# Point mutations in a nanobody against ribonuclease VapC

The target is ribonuclease VapC from the Bacteroidota/Chlorobiota group.

Target sequence: MSGRDVLLDTNAVLYLLGGRIQFETLPAGVFHISCITEMELLSYPKLKKTEEQAILRFLKEVDIIDLNSEVRSLAVTLRRRYSLRLPDAIIAATSIVRTAPLVTFDKRLMKIEGLQVVRLPLSTRRLI

Starting nanobody, numbered sequentially rather than by an antibody scheme: QVQLQESGGGSVQPGGSLTLSCAASGYGYLNLLMGWFRQAPGKENEGVAAITLFDGSTTYADSVKGRFTISRDNAKDTVYLRMNSLKPEDTAIYYCASKRANLKRGEPSDYWGQGTQVTVSS

Modelled complex:
């Protein structure tokens, strides 16, 4: 099986770039992020130059999904039902609308009905 | 299309220094982790050092801690291994390796260089 498409939330991107996700567990499909994740990555306060460079390179290599009315409507519902921060609600709604399972480590998102979650192991400290 | 090019190997006396470099080329891939492995005659491959794309976090084999330093130049997609206080047991072929992902096609891959010989003897 060649793979499946997934959506990464913001922390999952940071773990990926930091080498914290086991290489052998990466899915073979297309990786997507919400435009909200793009904004969160680039707007982080006190972003170091080396971190910004890494983020910019990552953004060239990933598929970025913009908001539409369907995502906005579902995000409102999810935020109210699950008491989510707005970025989280948008990311979860994007995953559901686009049928792209979410790579996340946030237990609060794992409780959302209709959200498919991809669980990836985190490495502790071994990079080799 | 995707290649790792090592350089900097050679012969030195015990206590000497060498710096290896590994330049990555190719498009459409993200180098998540880059590093060095070595293989001495008659021994298994040993991981030596690795460095991450994002925060520059490093890991070293216990046998080289304090003597070897890995660093990177993100603009050039190049990693360096500075080897000081070299010992005869550091004699090996050193391979650059990269863990890569094609995020738009999604297939992760390990890539290896051709290897560069480091010889430490008097």
């Amino acid at each position: 099986m060649s793979g499946r498409d997934v959506l990464l939330d913001t922390n999952a991107v940071l773990y990926l770039l930091g080498g914290r996700i086991q290489f052998e567990t990466l899915p073979a499909g297309v990786f997507h992020i919400s435009c909200i994740t793009e904004m969160e990555l680039l707007s982080y306060p006190k972003l170091k130059k080396t971190e910004e460079q890494a983020i910019l390179r990552f953004l060239k290599e990933v598929d970025i999904i913009d908001l539409n009315s369907e995502v906005r409507s579902l995000a409102v519902t999810l935020r109210r039902r699950y008491s989510l921060r707005l970025p989280d609600a948008i990311i979860a709604a994007t995953s559901i609308v686009r049928t792209a399972p979410l790579v996340t480590f946030d237990k609060r998102l794992m409780k959302i009905e209709g959200l498919q979650v991809v669980r990836l192991p985190l490495s502790t400290r071994r990079l080799i | 299309q995707v290649q790792l090019q090592e350089s900097g190997g050679g012969s030195v006396q015990p206590g000497g220094s060498l710096t290896l470099s590994c330049a990555a080329s190719g498009y459409g891939y993200l180098n998540l982790l880059m590093g060095w492995f070595r293989q001495a005659p008659g021994k298994e491959n040993e991981g030596v050092a690795a460095i991450t794309l994002f925060d520059g976090s490093t890991t070293y084999a216990d046998s080289v801690k304090g003597r070897f330093t890995i660093s990177r130049d993100n603009a050039k997609d190049t990693v360096y291994l500075r080897m000081n206080s070299l010992k005869p047991e550091d004699t090996a072929i050193y391979y650059c390796a990269s863990k890569r992902a094609n995020l738009k096609r999604g297939e992760p891959s390990d890539y290896w260089g051709q290897g560069t010989q480091v010889t430490v003897s008097s």

All structures and binding outcomes here are computed predictions, not experimental measurements.

## F54T

The first design mutates the nanobody's F54, in CDR2, to threonine. The phenylalanine rests against target L14, L17, E51 and I55, and its backbone hydrogen-bonds to that of L17. The F54T substitution greatly reduces predicted affinity for the target.

No reliable binding pose emerges. Threonine is small and polar, so it probably cannot cover the mostly hydrophobic patch under the ring. The starting nanobody remains the working design.

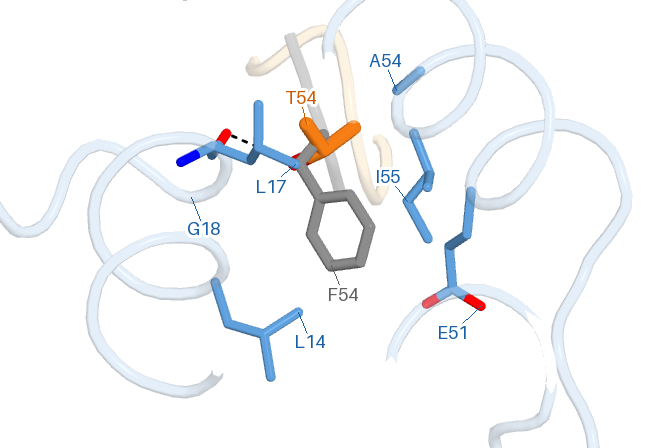
F54T, with the old side chain in gray, the new one in orange, and target L14, L17, G18, E51, A54 and I55 in blue. Here and below, any dashes link polar atoms that lie close in one sampled model; the discussion ignores those that don't recur across predictions.

## F54V

Valine now replaces the same ring, which touches target L14, L17, E51 and I55. The F54V change is predicted to hurt binding badly.

Again the nanobody cannot be placed with confidence. Valine is nonpolar but short, which suggests that the patch needs reach and surface area as well as hydrophobicity. F54 stays.

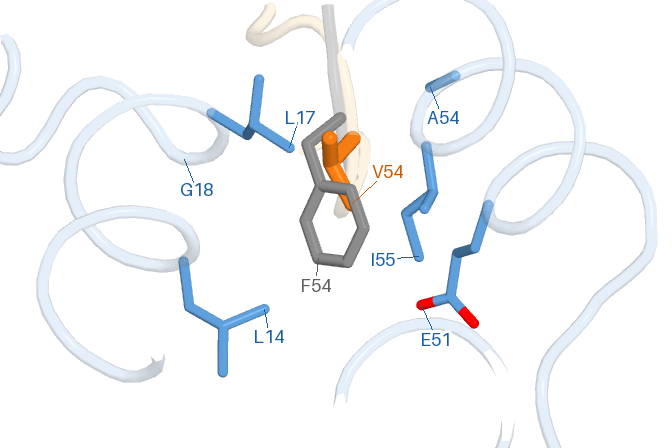
F54V beside target L14, L17, E51 and I55.

## T52I

This design puts isoleucine in place of CDR2's T52, which lies against target G18 and L127. T52I gives a predicted gain in affinity.

I52 touches the same two residues, and trading a hydroxyl for hydrocarbon plausibly suits their nonpolar surface. The interface also shifts. Framework R72 packs against and hydrogen-bonds to target T50, and framework N74 bonds to that residue's backbone. Meanwhile, nanobody L53 leaves target A54, nanobody P108 leaves target L26, and F54 loses its backbone bond to target L17. The benefit may therefore be partly indirect. T52I joins the working design.

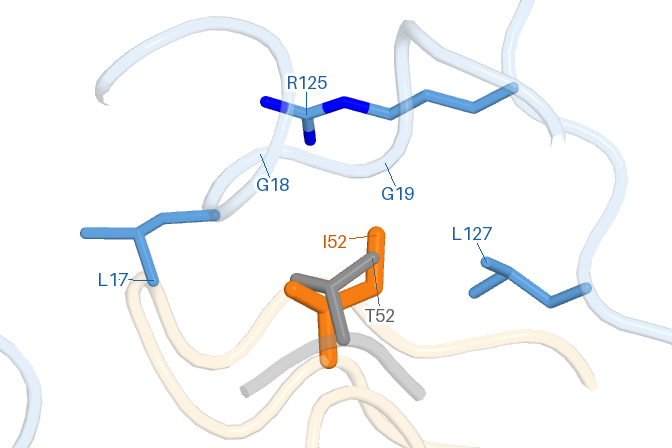
T52I with target L17, G18, G19, R125 and L127.

## F54D

Nanobody F54, now touching target A54 as well as L14, L17, E51 and I55, becomes aspartate. Against the working design, the F54D variant is predicted to bind far more weakly.

There is no dependable pose to inspect. A short carboxylate would likely be costly to bury among hydrophobic residues, especially beside the acidic target E51. The mutation is dropped.

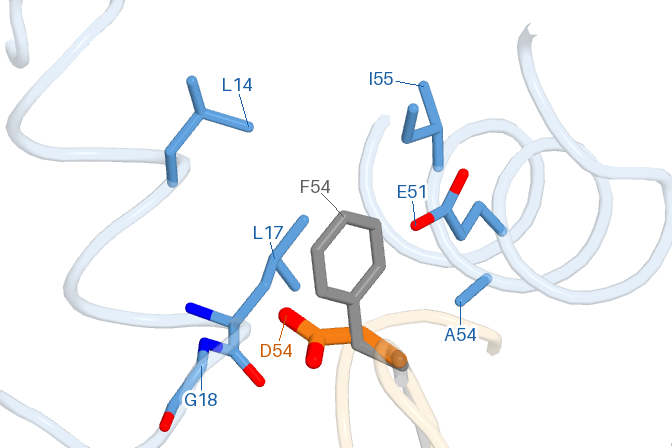
F54D laid onto the earlier design's pose, with target L14, L17, E51, A54 and I55.

## K99A

Alanine replaces K99 in CDR3. The lysine touches target F23, though the salt bridge it made to target E24 in the starting complex is already absent. Taken alone, K99A is expected to make the working design bind more tightly.

A99 still touches F23 and nothing new appears, so the contacts do not explain the gain. Perhaps it helps to remove a long, charged side chain from beside an aromatic ring. The working design now carries T52I+K99A.

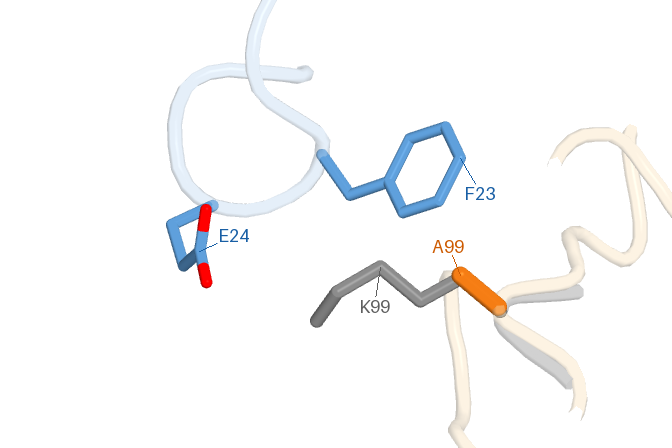
K99A near target F23 and E24.

## K104R

CDR3's K104, which leans on target E61, becomes arginine. The predicted verdict on K104R is sharply reduced binding.

R104 trades that contact for a salt bridge to target D63. Target R57 also gains a hydrogen bond with the backbone of nanobody A75 and packing from nanobody D77. These contacts look favorable and do not account for the loss, a reminder that added interactions need not mean a better design. K104 is retained.

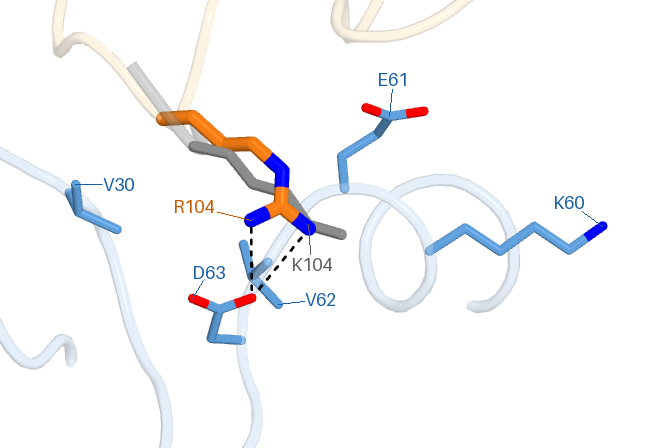
K104R with target V30, K60, E61, V62 and D63.

## A99W

Tryptophan replaces the nanobody's A99, whose contact is target F23. The A99W substitution strongly reduces computed affinity.

The variant has no trustworthy pose. Since alanine also outperforms lysine here, a reasonable reading is that the position has little room for a large side chain. A99 stays.

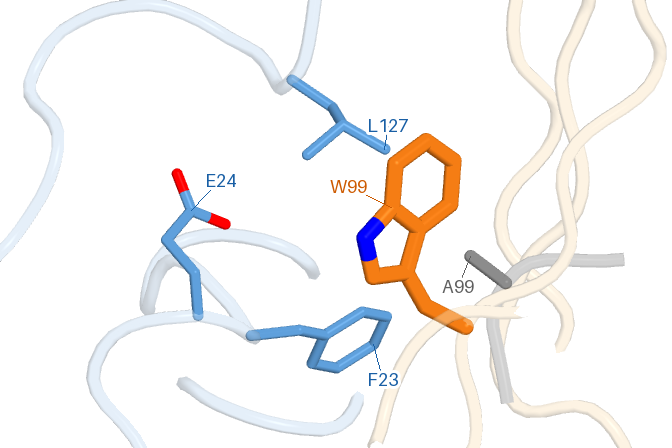
A99W with target F23, E24 and L127.

## G28T

This design mutates G28 in CDR1, which only grazes target E61, to threonine. The G28T change hurts modelled binding severely.

The resulting complex is too uncertain to read contacts from. Glycine may allow a loop shape or a close approach that a branched side chain prevents. The working design keeps G28.

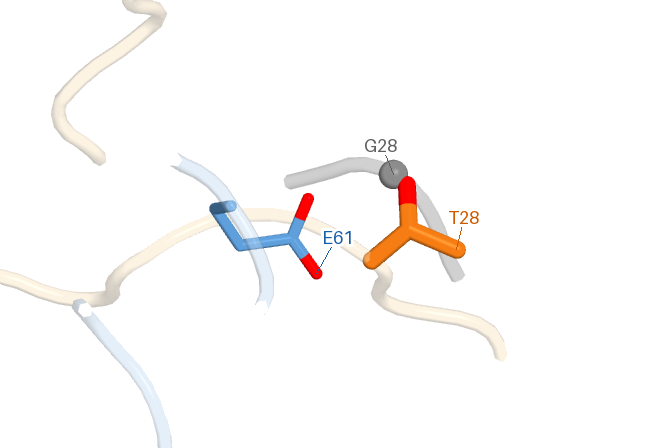
G28T laid onto the earlier design's pose, with target E61.

## A101I

CDR3's A101, which has no consistent contact with the target, becomes isoleucine. A101I gives a large predicted gain in affinity.

I101 reaches target F23. The longer hydrocarbon side chain probably covers aromatic surface that alanine leaves open. The working design becomes T52I+K99A+A101I.

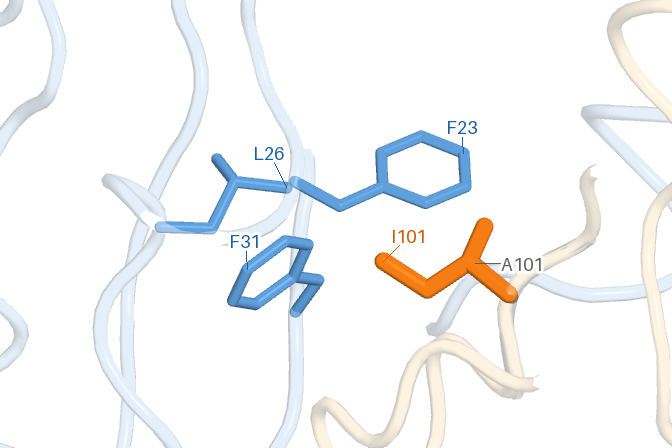
A101I with target F23, L26 and F31.

## Y29E

Glutamate replaces CDR1's Y29, which just brushes target E61. Compared with the working design, the Y29E variant is predicted to bind more weakly.

E29 makes no lasting target contact, and framework N74 loses its packing against target Q53. Repulsion from E61 could contribute, as could the loss of a ring that supports the loop. The mutation is not carried forward.

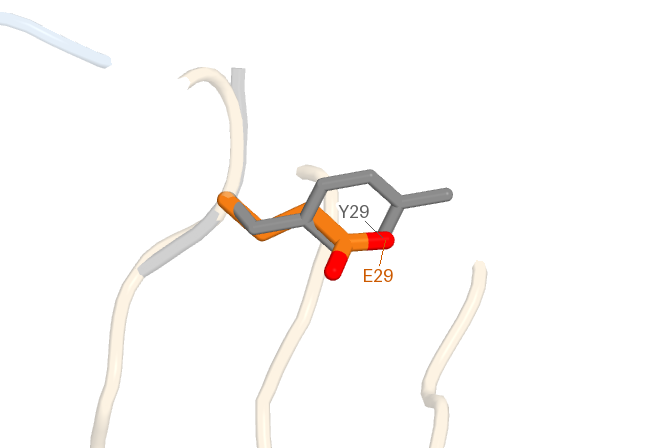
Y29E, with no target residue close enough to be drawn.

## L103F

Phenylalanine replaces L103 in CDR3. The leucine nestles against target F31, F58, E61 and V62, with a backbone-to-backbone hydrogen bond to F31. On its own, L103F is expected to make the working design bind less tightly.

F103 keeps all of these contacts and adds target L16, so no missing interaction explains the result. The larger, rigid ring may fit the site less comfortably. L103 stays.

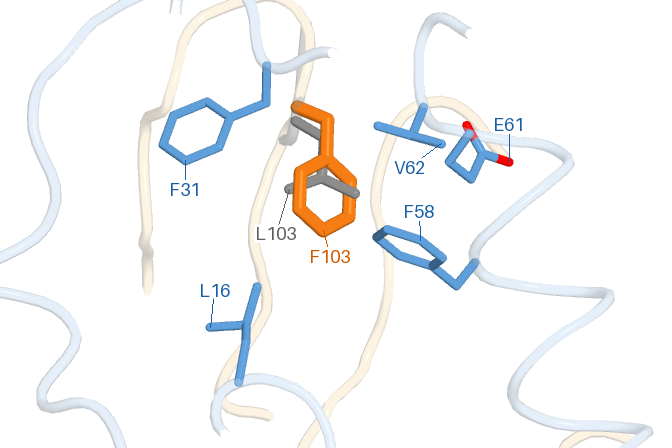
L103F among target L16, F31, F58, E61 and V62.

## L30K

CDR1's L30, which sits against target R57 and F58, becomes lysine. The computed verdict on L30K is greatly reduced binding.

No convincing pose is found. Lysine would bring a positive charge toward R57 and likely make a poorer partner for the F58 ring. L30 is kept.

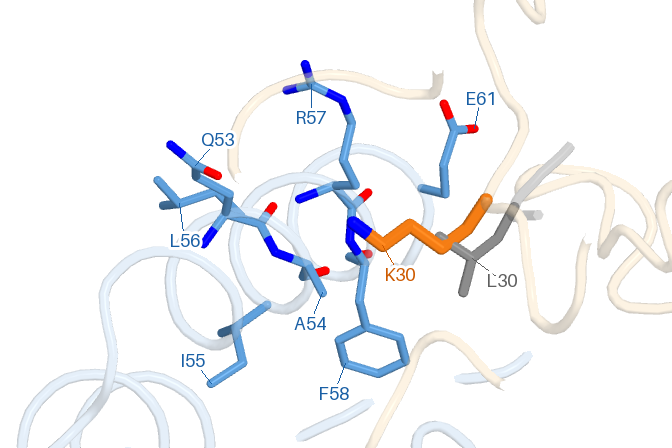
L30K laid onto the earlier design's pose, with target residues including A54, R57, F58 and E61.

## L30R

Arginine takes the place of the same leucine beside target R57 and F58. The L30R substitution is predicted to reduce affinity steeply.

This variant cannot be positioned reliably either. Both basic residues fare poorly, consistent with a site that prefers compact, uncharged packing. The working design is unchanged.

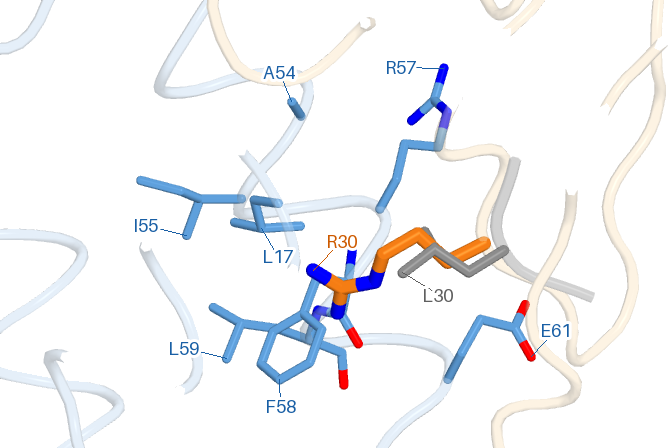
L30R laid onto the earlier design's pose, with target residues including L17, R57, F58 and E61.

## Y29N

Nanobody Y29, with its glancing contact on target E61, becomes asparagine. The Y29N change is predicted to hurt binding.

N29 brushes E61 just as lightly, so the contacts offer no explanation. Because a neutral replacement loses ground as glutamate does, the missing ring is a likelier common cause than charge. Y29 stays.

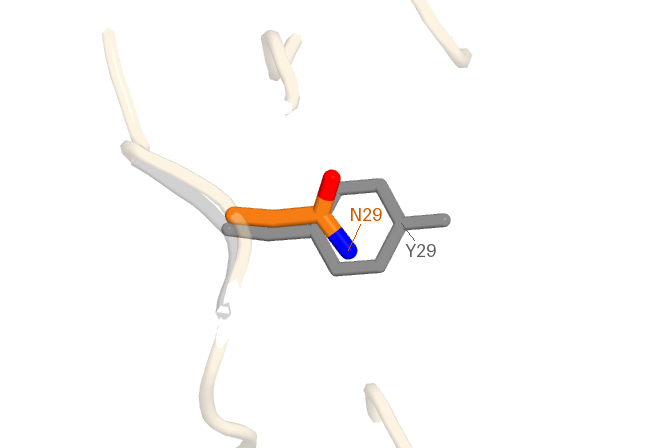
Y29N, with no target residue near enough to appear.

## F54R

Arginine replaces nanobody F54 at its contact with target L14, L17, E51, A54 and I55. F54R gives a large predicted loss of affinity.

No credible pose results. Arginine has length and could in principle pair with E51, but that apparently cannot substitute for a broad nonpolar ring. F54 is retained.

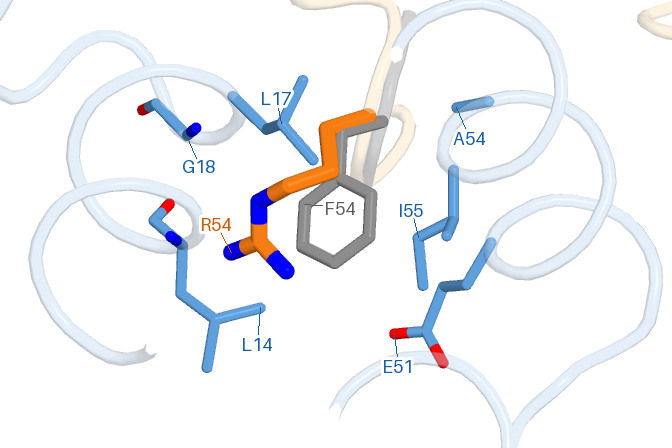
F54R laid onto the earlier design's pose, with target L14, L17, E51, A54 and I55.

## The final design: T52I+K99A+A101I

The best design overall is T52I+K99A+A101I. It is predicted to bind far better than the starting nanobody, and its interface is modelled with confidence.

Final sequence: QVQLQESGGGSVQPGGSLTLSCAASGYGYLNLLMGWFRQAPGKENEGVAAIILFDGSTTYADSVKGRFTISRDNAKDTVYLRMNSLKPEDTAIYYCASARINLKRGEPSDYWGQGTQVTVSS

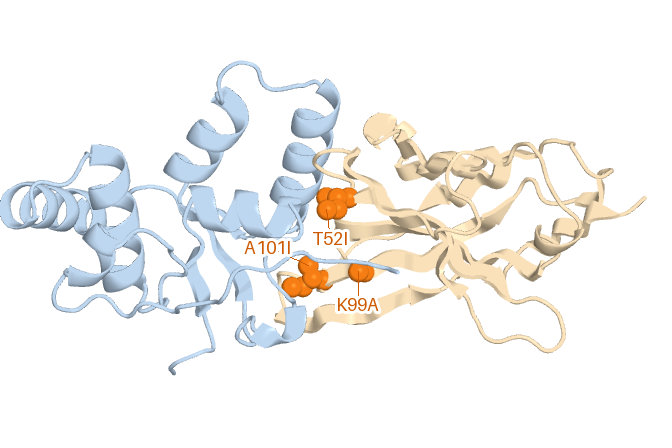
The whole final complex, with the target in pale blue, the nanobody in pale orange, and the side chains of T52I+K99A+A101I as orange spheres.

## What this target wants from a binder

The predictions favor well-fitted hydrophobic side chains in all three CDRs. In CDR1, L30 lies on target R57 and F58. In CDR2, the F54 ring covers the helical patch around target L14, L17 and I55, while I52 sits over target G18. In CDR3, I101 reaches target F23, L103 fits against target F31 and F58, and position 99 does best as a small alanine.

Polar contacts surround this core in the final model. Nanobody D77 and K104 form salt bridges to target R57 and D63, respectively, and the backbones of nanobody L103 and G106 pair with those of target F31 and G29. The backbone of nanobody G28 hydrogen-bonds to target E61.

On the nanobody, the predictions argue against small or charged residues at 54, positive charge at 30, and extra bulk at 99 or 103. They also favor keeping G28 and Y29, despite their light contact with the target, and lysine over arginine at 104.